User: What surface does this nanobody cover on its target, a ribbon-helix-helix domain-containing protein from Alphaproteobacteria?

Target: MTYLHTSTLAPDHLHGGSPRPNPASTGRRLKRNVCVGNRRTTIVLEAYVWDCIDSMLSRENVTLDAFCNMVETARRHSSMASSARLVVLAYFRLL

Starting nanobody: QVQLVESGGGLVQPGGSLRLSCAASGSGIFIIDMGWYRQAPGEQRESVASMDLFGSTKYADSVKGRFTISRDNAKNTVALQMNSLKPEDTAVYYCHAFAFYRGRFSDYWGQGTQVTVSS

Folding the sequences together gives this model.
Amino acid sequence: MTYLHTSTLAPDHLHGGSPRPNPASTGRRLKRNVCVGNRRTTIVLEAYVWDCIDSMLSRENVTLDAFCNMVETARRHSSMASSARLVVLAYFRLL
Amino acid sequence: QVQLVESGGGLVQPGGSLRLSCAASGSGIFIIDMGWYRQAPGEQRESVASMDLFGSTKYADSVKGRFTISRDNAKNTVALQMNSLKPEDTAVYYCHAFAFYRGRFSDYWGQGTQVTVSS
């Protein structure tokens, strides 16, 4: 082989020439409709958070509606979205 | 600010039953796990039973089939029904909660309630 250049470019080089990455943490907000008690409501969370929630629900064999009812029962002053984030964060932290 | 208050301890004969209760207080507390630990004289504190927000339970092997944990998330309470008690169950029982409060996750402990199983 005639060359062994590792194309280790300086970081400012990558900023100027690279396409915009599509990272997993895009922050794109997605909404889901759920039933809490006997009412319908909409929860809006980042796509990454929904992915974590879905993983948790699959591991626990729990529906989204059931999860949201548990969160509603347990939350006090926090919104449903904030409380759901706390639960899923705590869940994976404790694994 | 956060208080866990146990009740229901006491003296009981072998084969008897007791029910422990614990209530957590603290405006804005969000409890993830609640449960019970115990400590006998000269021993380390050990986990007895716990329940997460989903109702999933864990028990120490020494109490399985004899103890039942229950939880009321709306009231932030946990209870431990202890049946078929043995002298080796003699210990101070502590309520425990893992919770989010004032911007951080932390463990909270009660002051303990004595359970004595003796003839």
């Amino acid at each position: 082989m005639t060359y062994l250049h590792t194309s280790t470019l300086a970081p400012d080089h990558l900023h100027g020439g690279s396409p915009r990455p599509n990272p997993a943490s895009t922050g794109r907000r997605l909404k889901r409709n759920v039933c809490v008690g006997n009412r319908r409501t909409t929860i809006v969370l980042e796509a990454y958070v929904w992915d974590c929630i879905d993983s948790m629900l699959s591991r626990e064999n729990v529906t989204l509606d059931a999860f949201c009812n548990m969160v509603e029962t347990a939350r006090r002053h926090s919104s449903m979205a904030s409380s759901a984030r706390l639960v899923v964060l705590a869940y994976f932290r404790l694994l | 600010q956060v208080q866990l208050v146990e009740s229901g301890g006491g003296l009981v004969q072998p084969g008897g039953s007791l029910r422990l209760s614990c209530a957590a207080s603290g405006s804005g507390i969000f409890i993830i796990d609640m449960g019970w630990y115990r400590q006998a004289p000269g021993e380390q504190r050990e986990s007895v039973a716990s329940m997460d927000l989903f109702g999933s339970t864990k028990y120490a092997d020494s109490v399985k089939g004899r103890f039942t944990i229950s939880r009321d998330n709306a009231k932030n309470t946990v209870a431990l029904q202890m049946n078929s008690l043995k002298p080796e169950d003699t210990a101070v029982y502590y309520c425990h909660a893992f919770a989010f409060y004032r911007g951080r996750f932390s463990d909270y402990w009660g002051q303990g309630t004595q359970v004595t199983v003796s003839s």

Reply: It covers a mostly helical, largely hydrophobic surface that includes target M70, V87, A90 and L94, along with charged E60 and R76. Numbering is sequential along each chain, not by an antibody scheme. All structures and binding outcomes here are computed, not measured.

User: What does D to N at position 33 do? This CDR1 aspartate only grazes target L94.

Reply: Predicted affinity decreases. The variant has no reliable pose, and so faint a contact doesn't explain why.

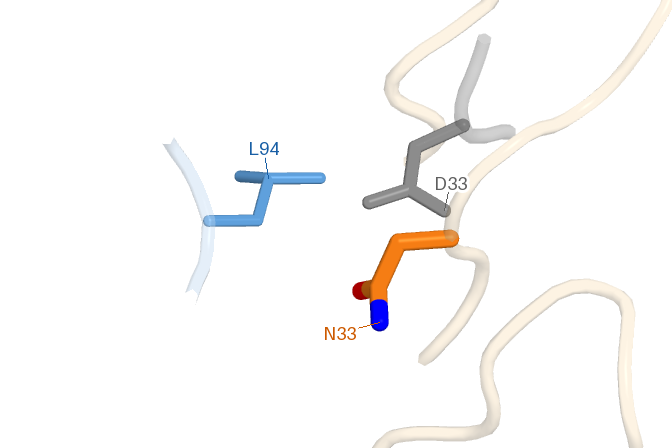
D to N at position 33 beside target L94, with the old side chain gray, the new orange and the target blue. The close-ups each come from a single predicted structure, whose polar contacts are dashed; a bond that most other predictions lack is treated as absent in the text.

User: And F to K at position 98, in CDR3, where the ring rests on target L94?

Reply: It scores below the starting design, with no dependable pose. Lysine's charge may be unwelcome near target R93.

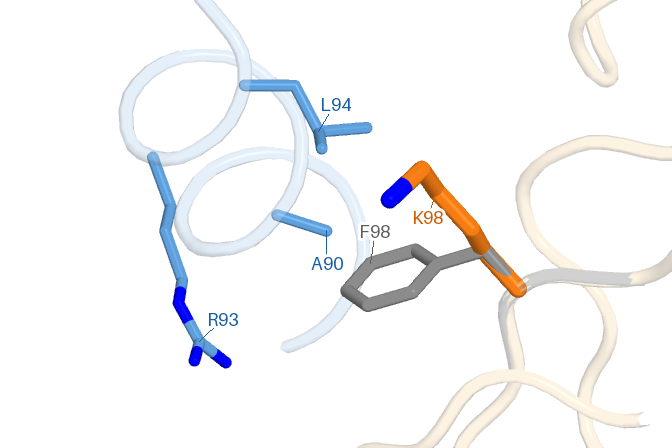
F to K at position 98, overlaid on the earlier pose, with target A90, R93 and L94.

User: What about D to N at position 52, in CDR2, close to target E60?

Reply: The modelled interface improves, making this the best design so far. N52 brushes target E60 and Y91, binder S56 gains a hydrogen bond to E60, and binder F105 reaches target L86. Removing repulsion between two carboxylates probably helps.

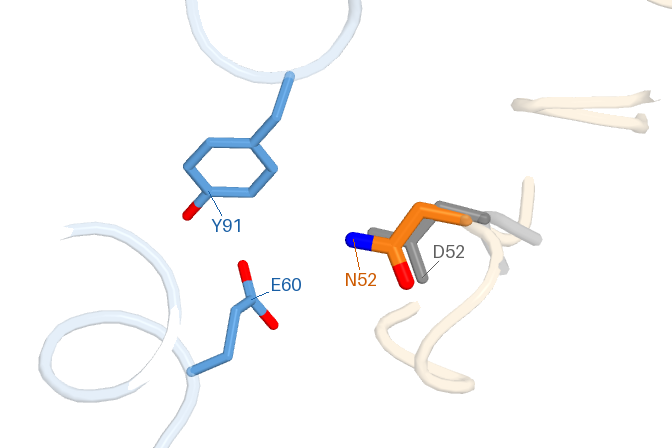
D to N at position 52, with target E60 and Y91.

User: Suppose I to V at position 29, F to W at position 54 and F to L at position 105 come together. I29 skims target R76, F105 contacts target L86 and A90, and F54 nestles among target M56, E60, V62, F67, M70 and Y91.

Reply: Predicted affinity decreases sharply, and the binder cannot be placed confidently. Tryptophan may overfill the pocket, though its effect isn't isolated.

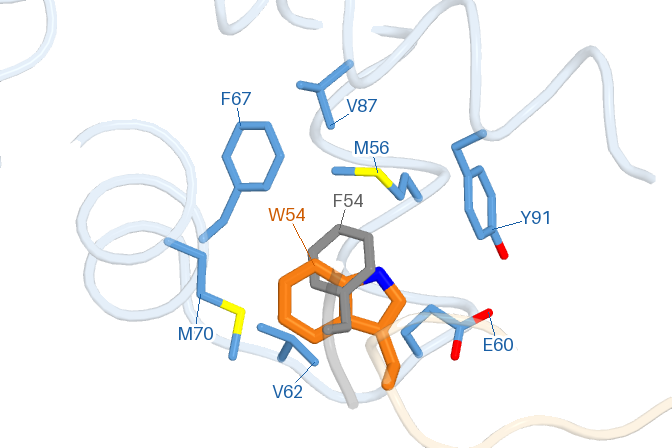
F to W at position 54 among target residues including M56, F67 and Y91.

User: And F to L at position 105 alone, against target L86 and A90?

Reply: This is a far better predicted binder and becomes the best design so far. L105 keeps only A90, which binder F98 and F100 now also reach, and binder N52 hydrogen-bonds to target E60. Binder F30 and L53 lose their packing on target R75 and V87, respectively. The smaller side chain may let CDR3 settle more snugly on the helix.

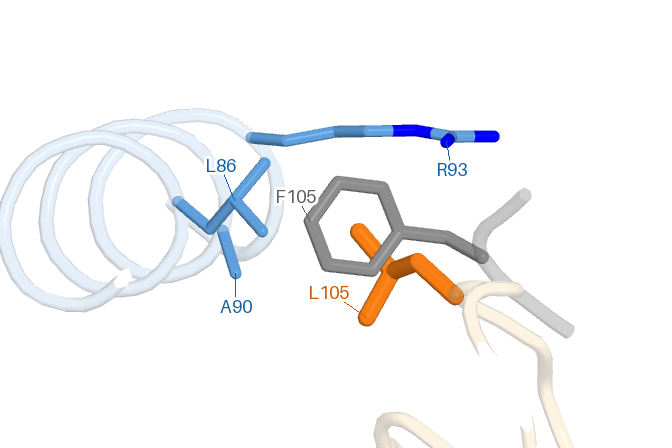
F to L at position 105, with target L86, A90 and R93.

User: In CDR1, F30 lies on target A74 and V87. What follows from F to H at position 30?

Reply: The modelled interface deteriorates greatly. Histidine retains only A74, and is probably too polar or too small for this patch.

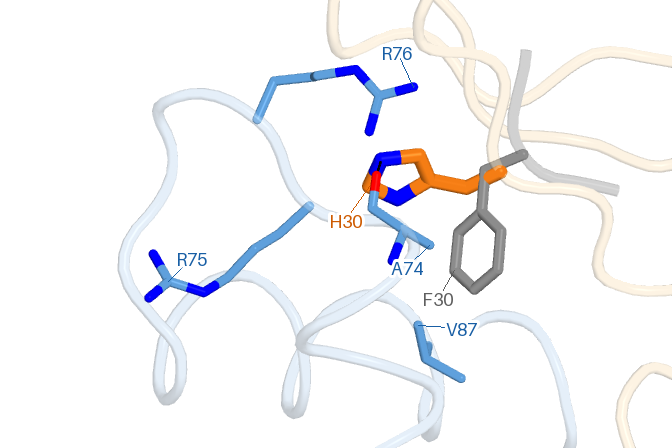
F to H at position 30, near target A74 and V87.

User: How about F to N at position 54, S to N at position 56 and L to F at position 105? The old residues engage the target's pocket, E60 and A90, respectively.

Reply: The variant scores far below the best design so far and lacks a convincing pose. A small amide likely suits the oily pocket poorly, but any of the three mutations could contribute.

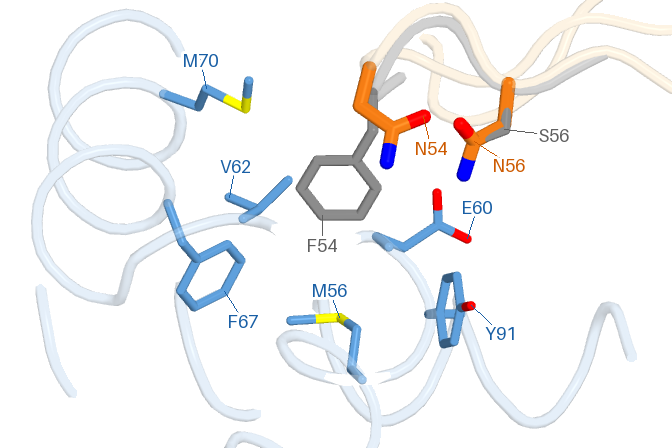
F to N at position 54 and S to N at position 56, overlaid on the earlier pose near target E60, F67 and Y91.

User: Binder F98 now touches target A90, R93 and L94. What of F to I at position 98?

Reply: It is expected to reduce affinity substantially. Isoleucine holds only L94, and its branched shape may fit awkwardly here.

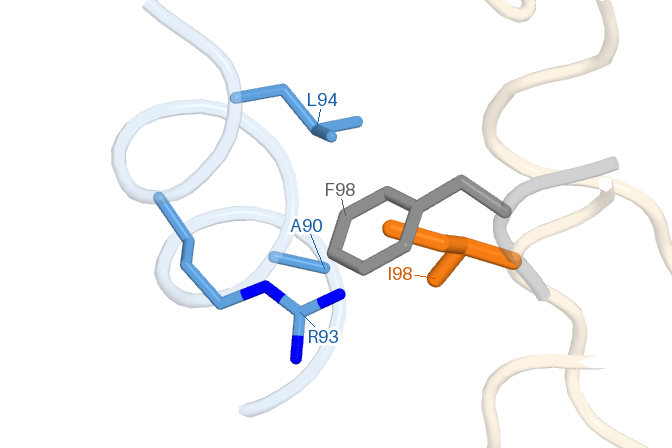
F to I at position 98, with target A90, R93 and L94.

User: Take G to P at position 28, F to Y at position 30 and L to Y at position 53. G28 grazes target R76, F30 covers target A74 and V87, and L53 skims target M70 and V87.

Reply: That is a much poorer predicted binder. P28 meets target T73, both tyrosines meet M70, and Y30 keeps V87. Binder K58 hydrogen-bonds to the backbone of target L94, but binder F54 loses target F67, and binder F100 moves from target A90 to A74 and R75. Together the mutations seem to shift the binder into a poorer fit.

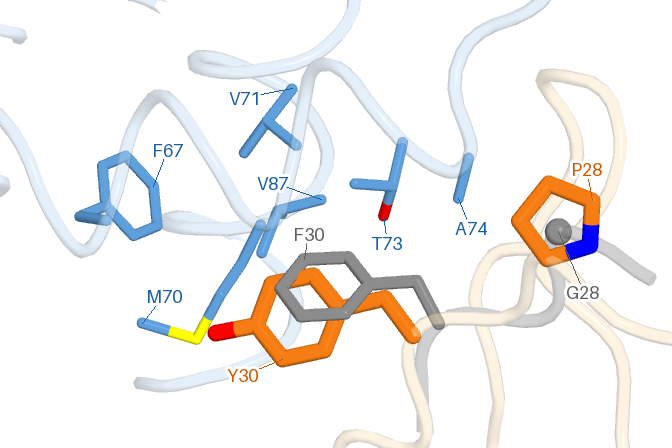
F to Y at position 30 and G to P at position 28 near target M70, T73 and V87, with the old binder overlaid on the new pose.

User: What about D to H at position 33, F to L at position 54 and L to Y at position 105? These currently pack against the target's L94, pocket and A90, respectively.

Reply: Predicted affinity decreases steeply, and no trustworthy pose emerges. An underfilled pocket or crowding at position 105 could be responsible.

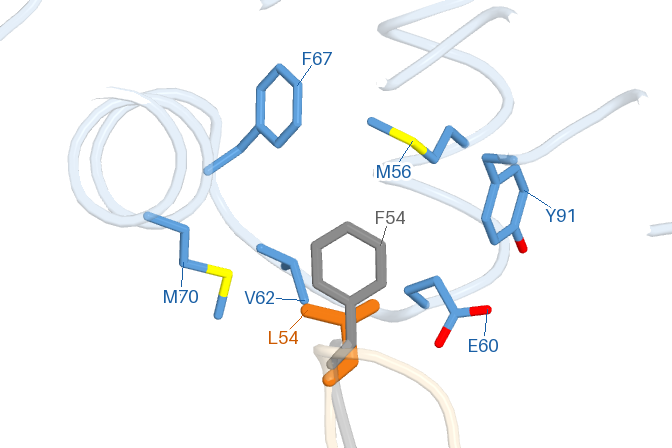
F to L at position 54, overlaid on the earlier pose near target M56, F67 and Y91.

User: And I to V at position 32, L to Y at position 53 and F to L at position 100? I32 rests on target A90, L53 brushes target M70 and V87, and F100 spans target L86 and A90.

Reply: The modelled interface deteriorates markedly. V32 keeps A90, Y53 presses on M70, and L100 relocates to target A74, S83 and V87. Binder F30 trades A74 for M70, and binder K58 bonds to the target backbone at L94 and L95. Binder N52 loses its bond to target E60, and binder F54 loses target M56, again suggesting an unfavorable shift.

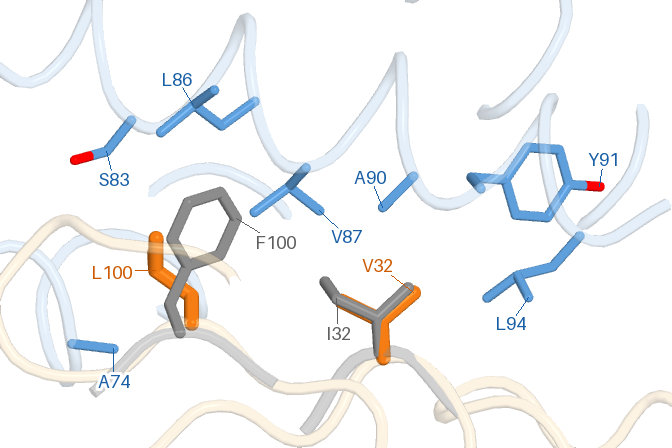
F to L at position 100 and I to V at position 32 near target L86, V87 and A90, with the old binder overlaid on the new pose.

User: How does L to I at position 105 fare, against target A90?

Reply: It scores below the best design so far. Isoleucine still touches A90, so the contacts leave this unexplained.

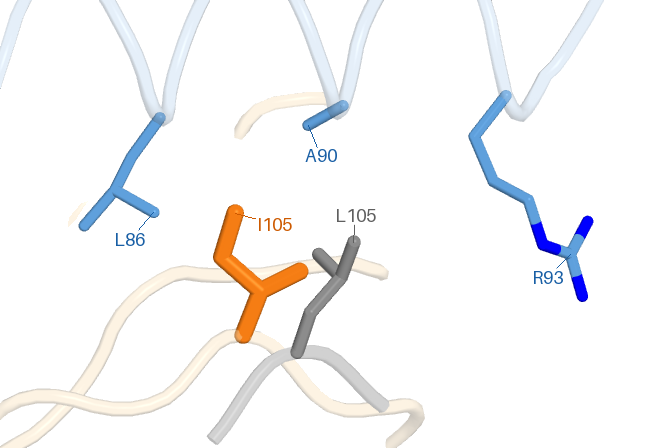
L to I at position 105, with target L86, A90 and R93.

User: Consider D to E at position 33, K to N at position 58 and L to F at position 105. D33 contacts target L94, K58 scarcely reaches target L95, and L105 sits on target A90.

Reply: The combination is expected to reduce affinity greatly. E33 keeps L94, N58 has no stable contact, and F105 adds target L86. Binder F30 and L53 gain target S83 and V87, respectively, but binder N52 loses its bond to target E60 and binder F100 leaves A90. The returning ring may undo the closer fit.

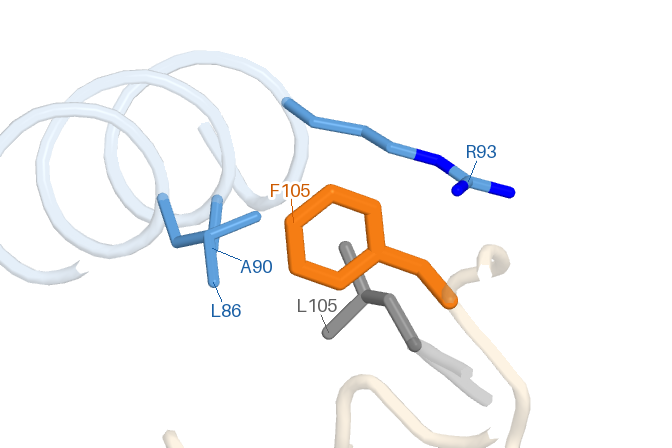
L to F at position 105, with target L86, A90 and R93.

User: What about I to L at position 29, D to N at position 33 and Y to V at position 101? Only D33 has a steady contact, with target L94.

Reply: Predicted affinity increases, and all three mutations enter the best design so far. N33 stays on L94 and the other two still lack steady contacts, so no cause is evident. N33 alone scores below the starting design, so its effect may depend on the surrounding sequence, or its companions may supply the gain.

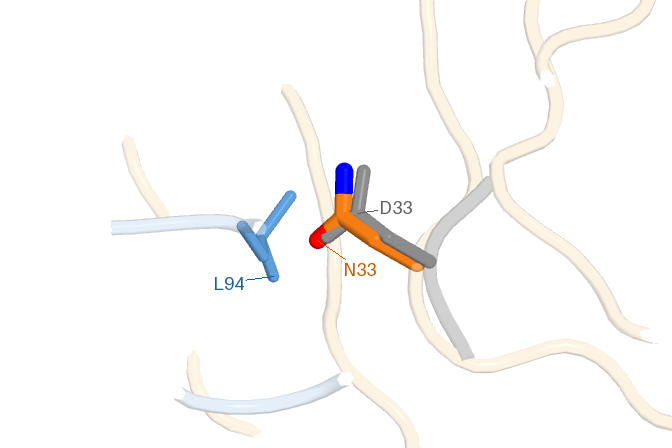
D to N at position 33, with target L94.

User: And I to L at position 32, which lies on target A90?

Reply: This variant is a far poorer predicted binder, although leucine keeps A90 and adds target V87. The contacts don't explain it, but isoleucine's shape may support CDR1.

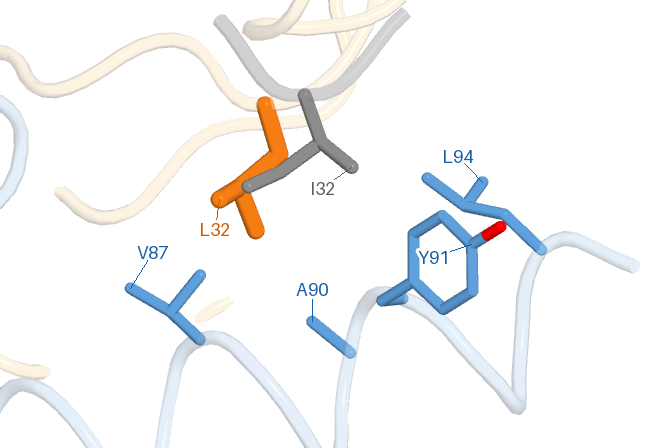
I to L at position 32, near target V87 and A90.

User: What happens with I to M at position 32, N to Y at position 33 and F to M at position 54? They contact the target's A90, L94 and pocket, respectively.

Reply: Predicted affinity decreases greatly, and the pose is uncertain. Flexible methionines may replace stiffer side chains poorly, though the tyrosine could also matter.

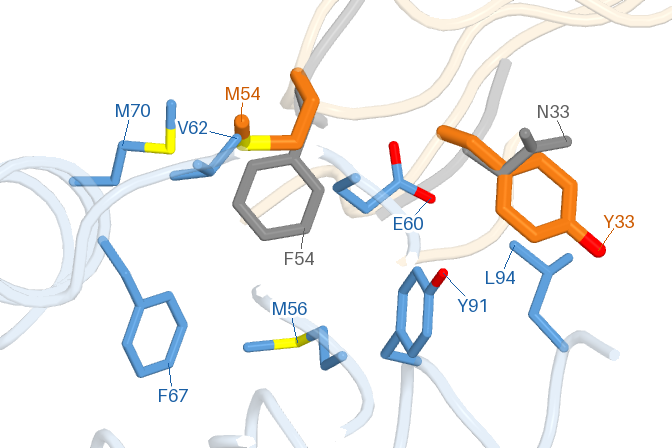
F to M at position 54 and N to Y at position 33, overlaid on the earlier pose near target F67, Y91 and L94.

User: What does L to F at position 105 do by itself, beside target A90?

Reply: The modelled interface deteriorates. The ring adds target L86, but binder F100 loses A90, consistent with crowding in CDR3.

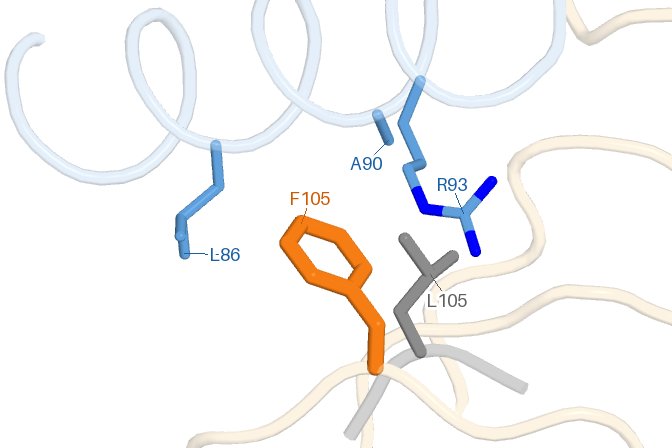
L to F at position 105, beside target L86, A90 and R93.

User: And F to N at position 98, where the ring now touches target R93 and L94?

Reply: Predicted affinity is about unchanged, and the mutation isn't kept. N98 retains L94, while binder F30 loses target V87 and binder F100 loses target A90. New contacts may compensate: binder D107 forms a salt bridge with R93, binder I32 reaches V87, and binder K58 bonds to the backbone of target L95.

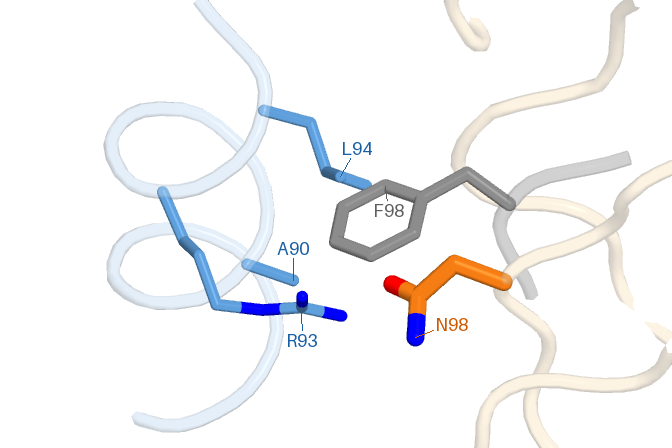
F to N at position 98, with target A90, R93 and L94.

User: Which design comes out best overall?

Reply: It carries L29, N33, N52, V101 and L105, scores far above the start and has a confidently predicted interface.

Its sequence is: QVQLVESGGGLVQPGGSLRLSCAASGSGLFIINMGWYRQAPGEQRESVASMNLFGSTKYADSVKGRFTISRDNAKNTVALQMNSLKPEDTAVYYCHAFAFVRGRLSDYWGQGTQVTVSS

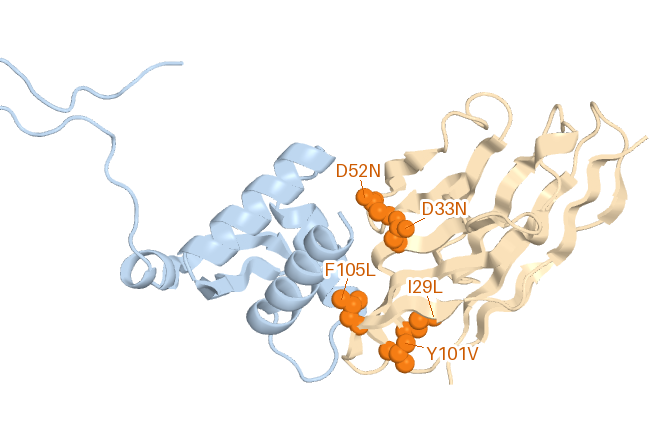
The final complex, with the target pale blue, the binder pale orange and the mutated side chains as orange spheres.

User: So what does this target want from a binder?

Reply: The predictions favor closely fitted hydrophobic side chains: binder F30 on target A74 and V87, binder I32 and L105 on target A90, and binder F100 across target L86, V87 and A90. Binder F54 fills the pocket around target F67 and Y91, although positions 54 and 100 change only alongside other mutations. Beside target E60, the predictions favor neutral hydrogen-bonding residues, binder N52 and S56. Binder N33 and F98 cover target L94, with asparagine also tolerated at 98.

In the binder, they disfavor a negative charge at 52, histidine at 30, lysine or isoleucine at 98, and phenylalanine at 105. Even exchanging leucine and isoleucine at 32 or 105 lowers predicted affinity, so shape appears to matter as well as hydrophobicity.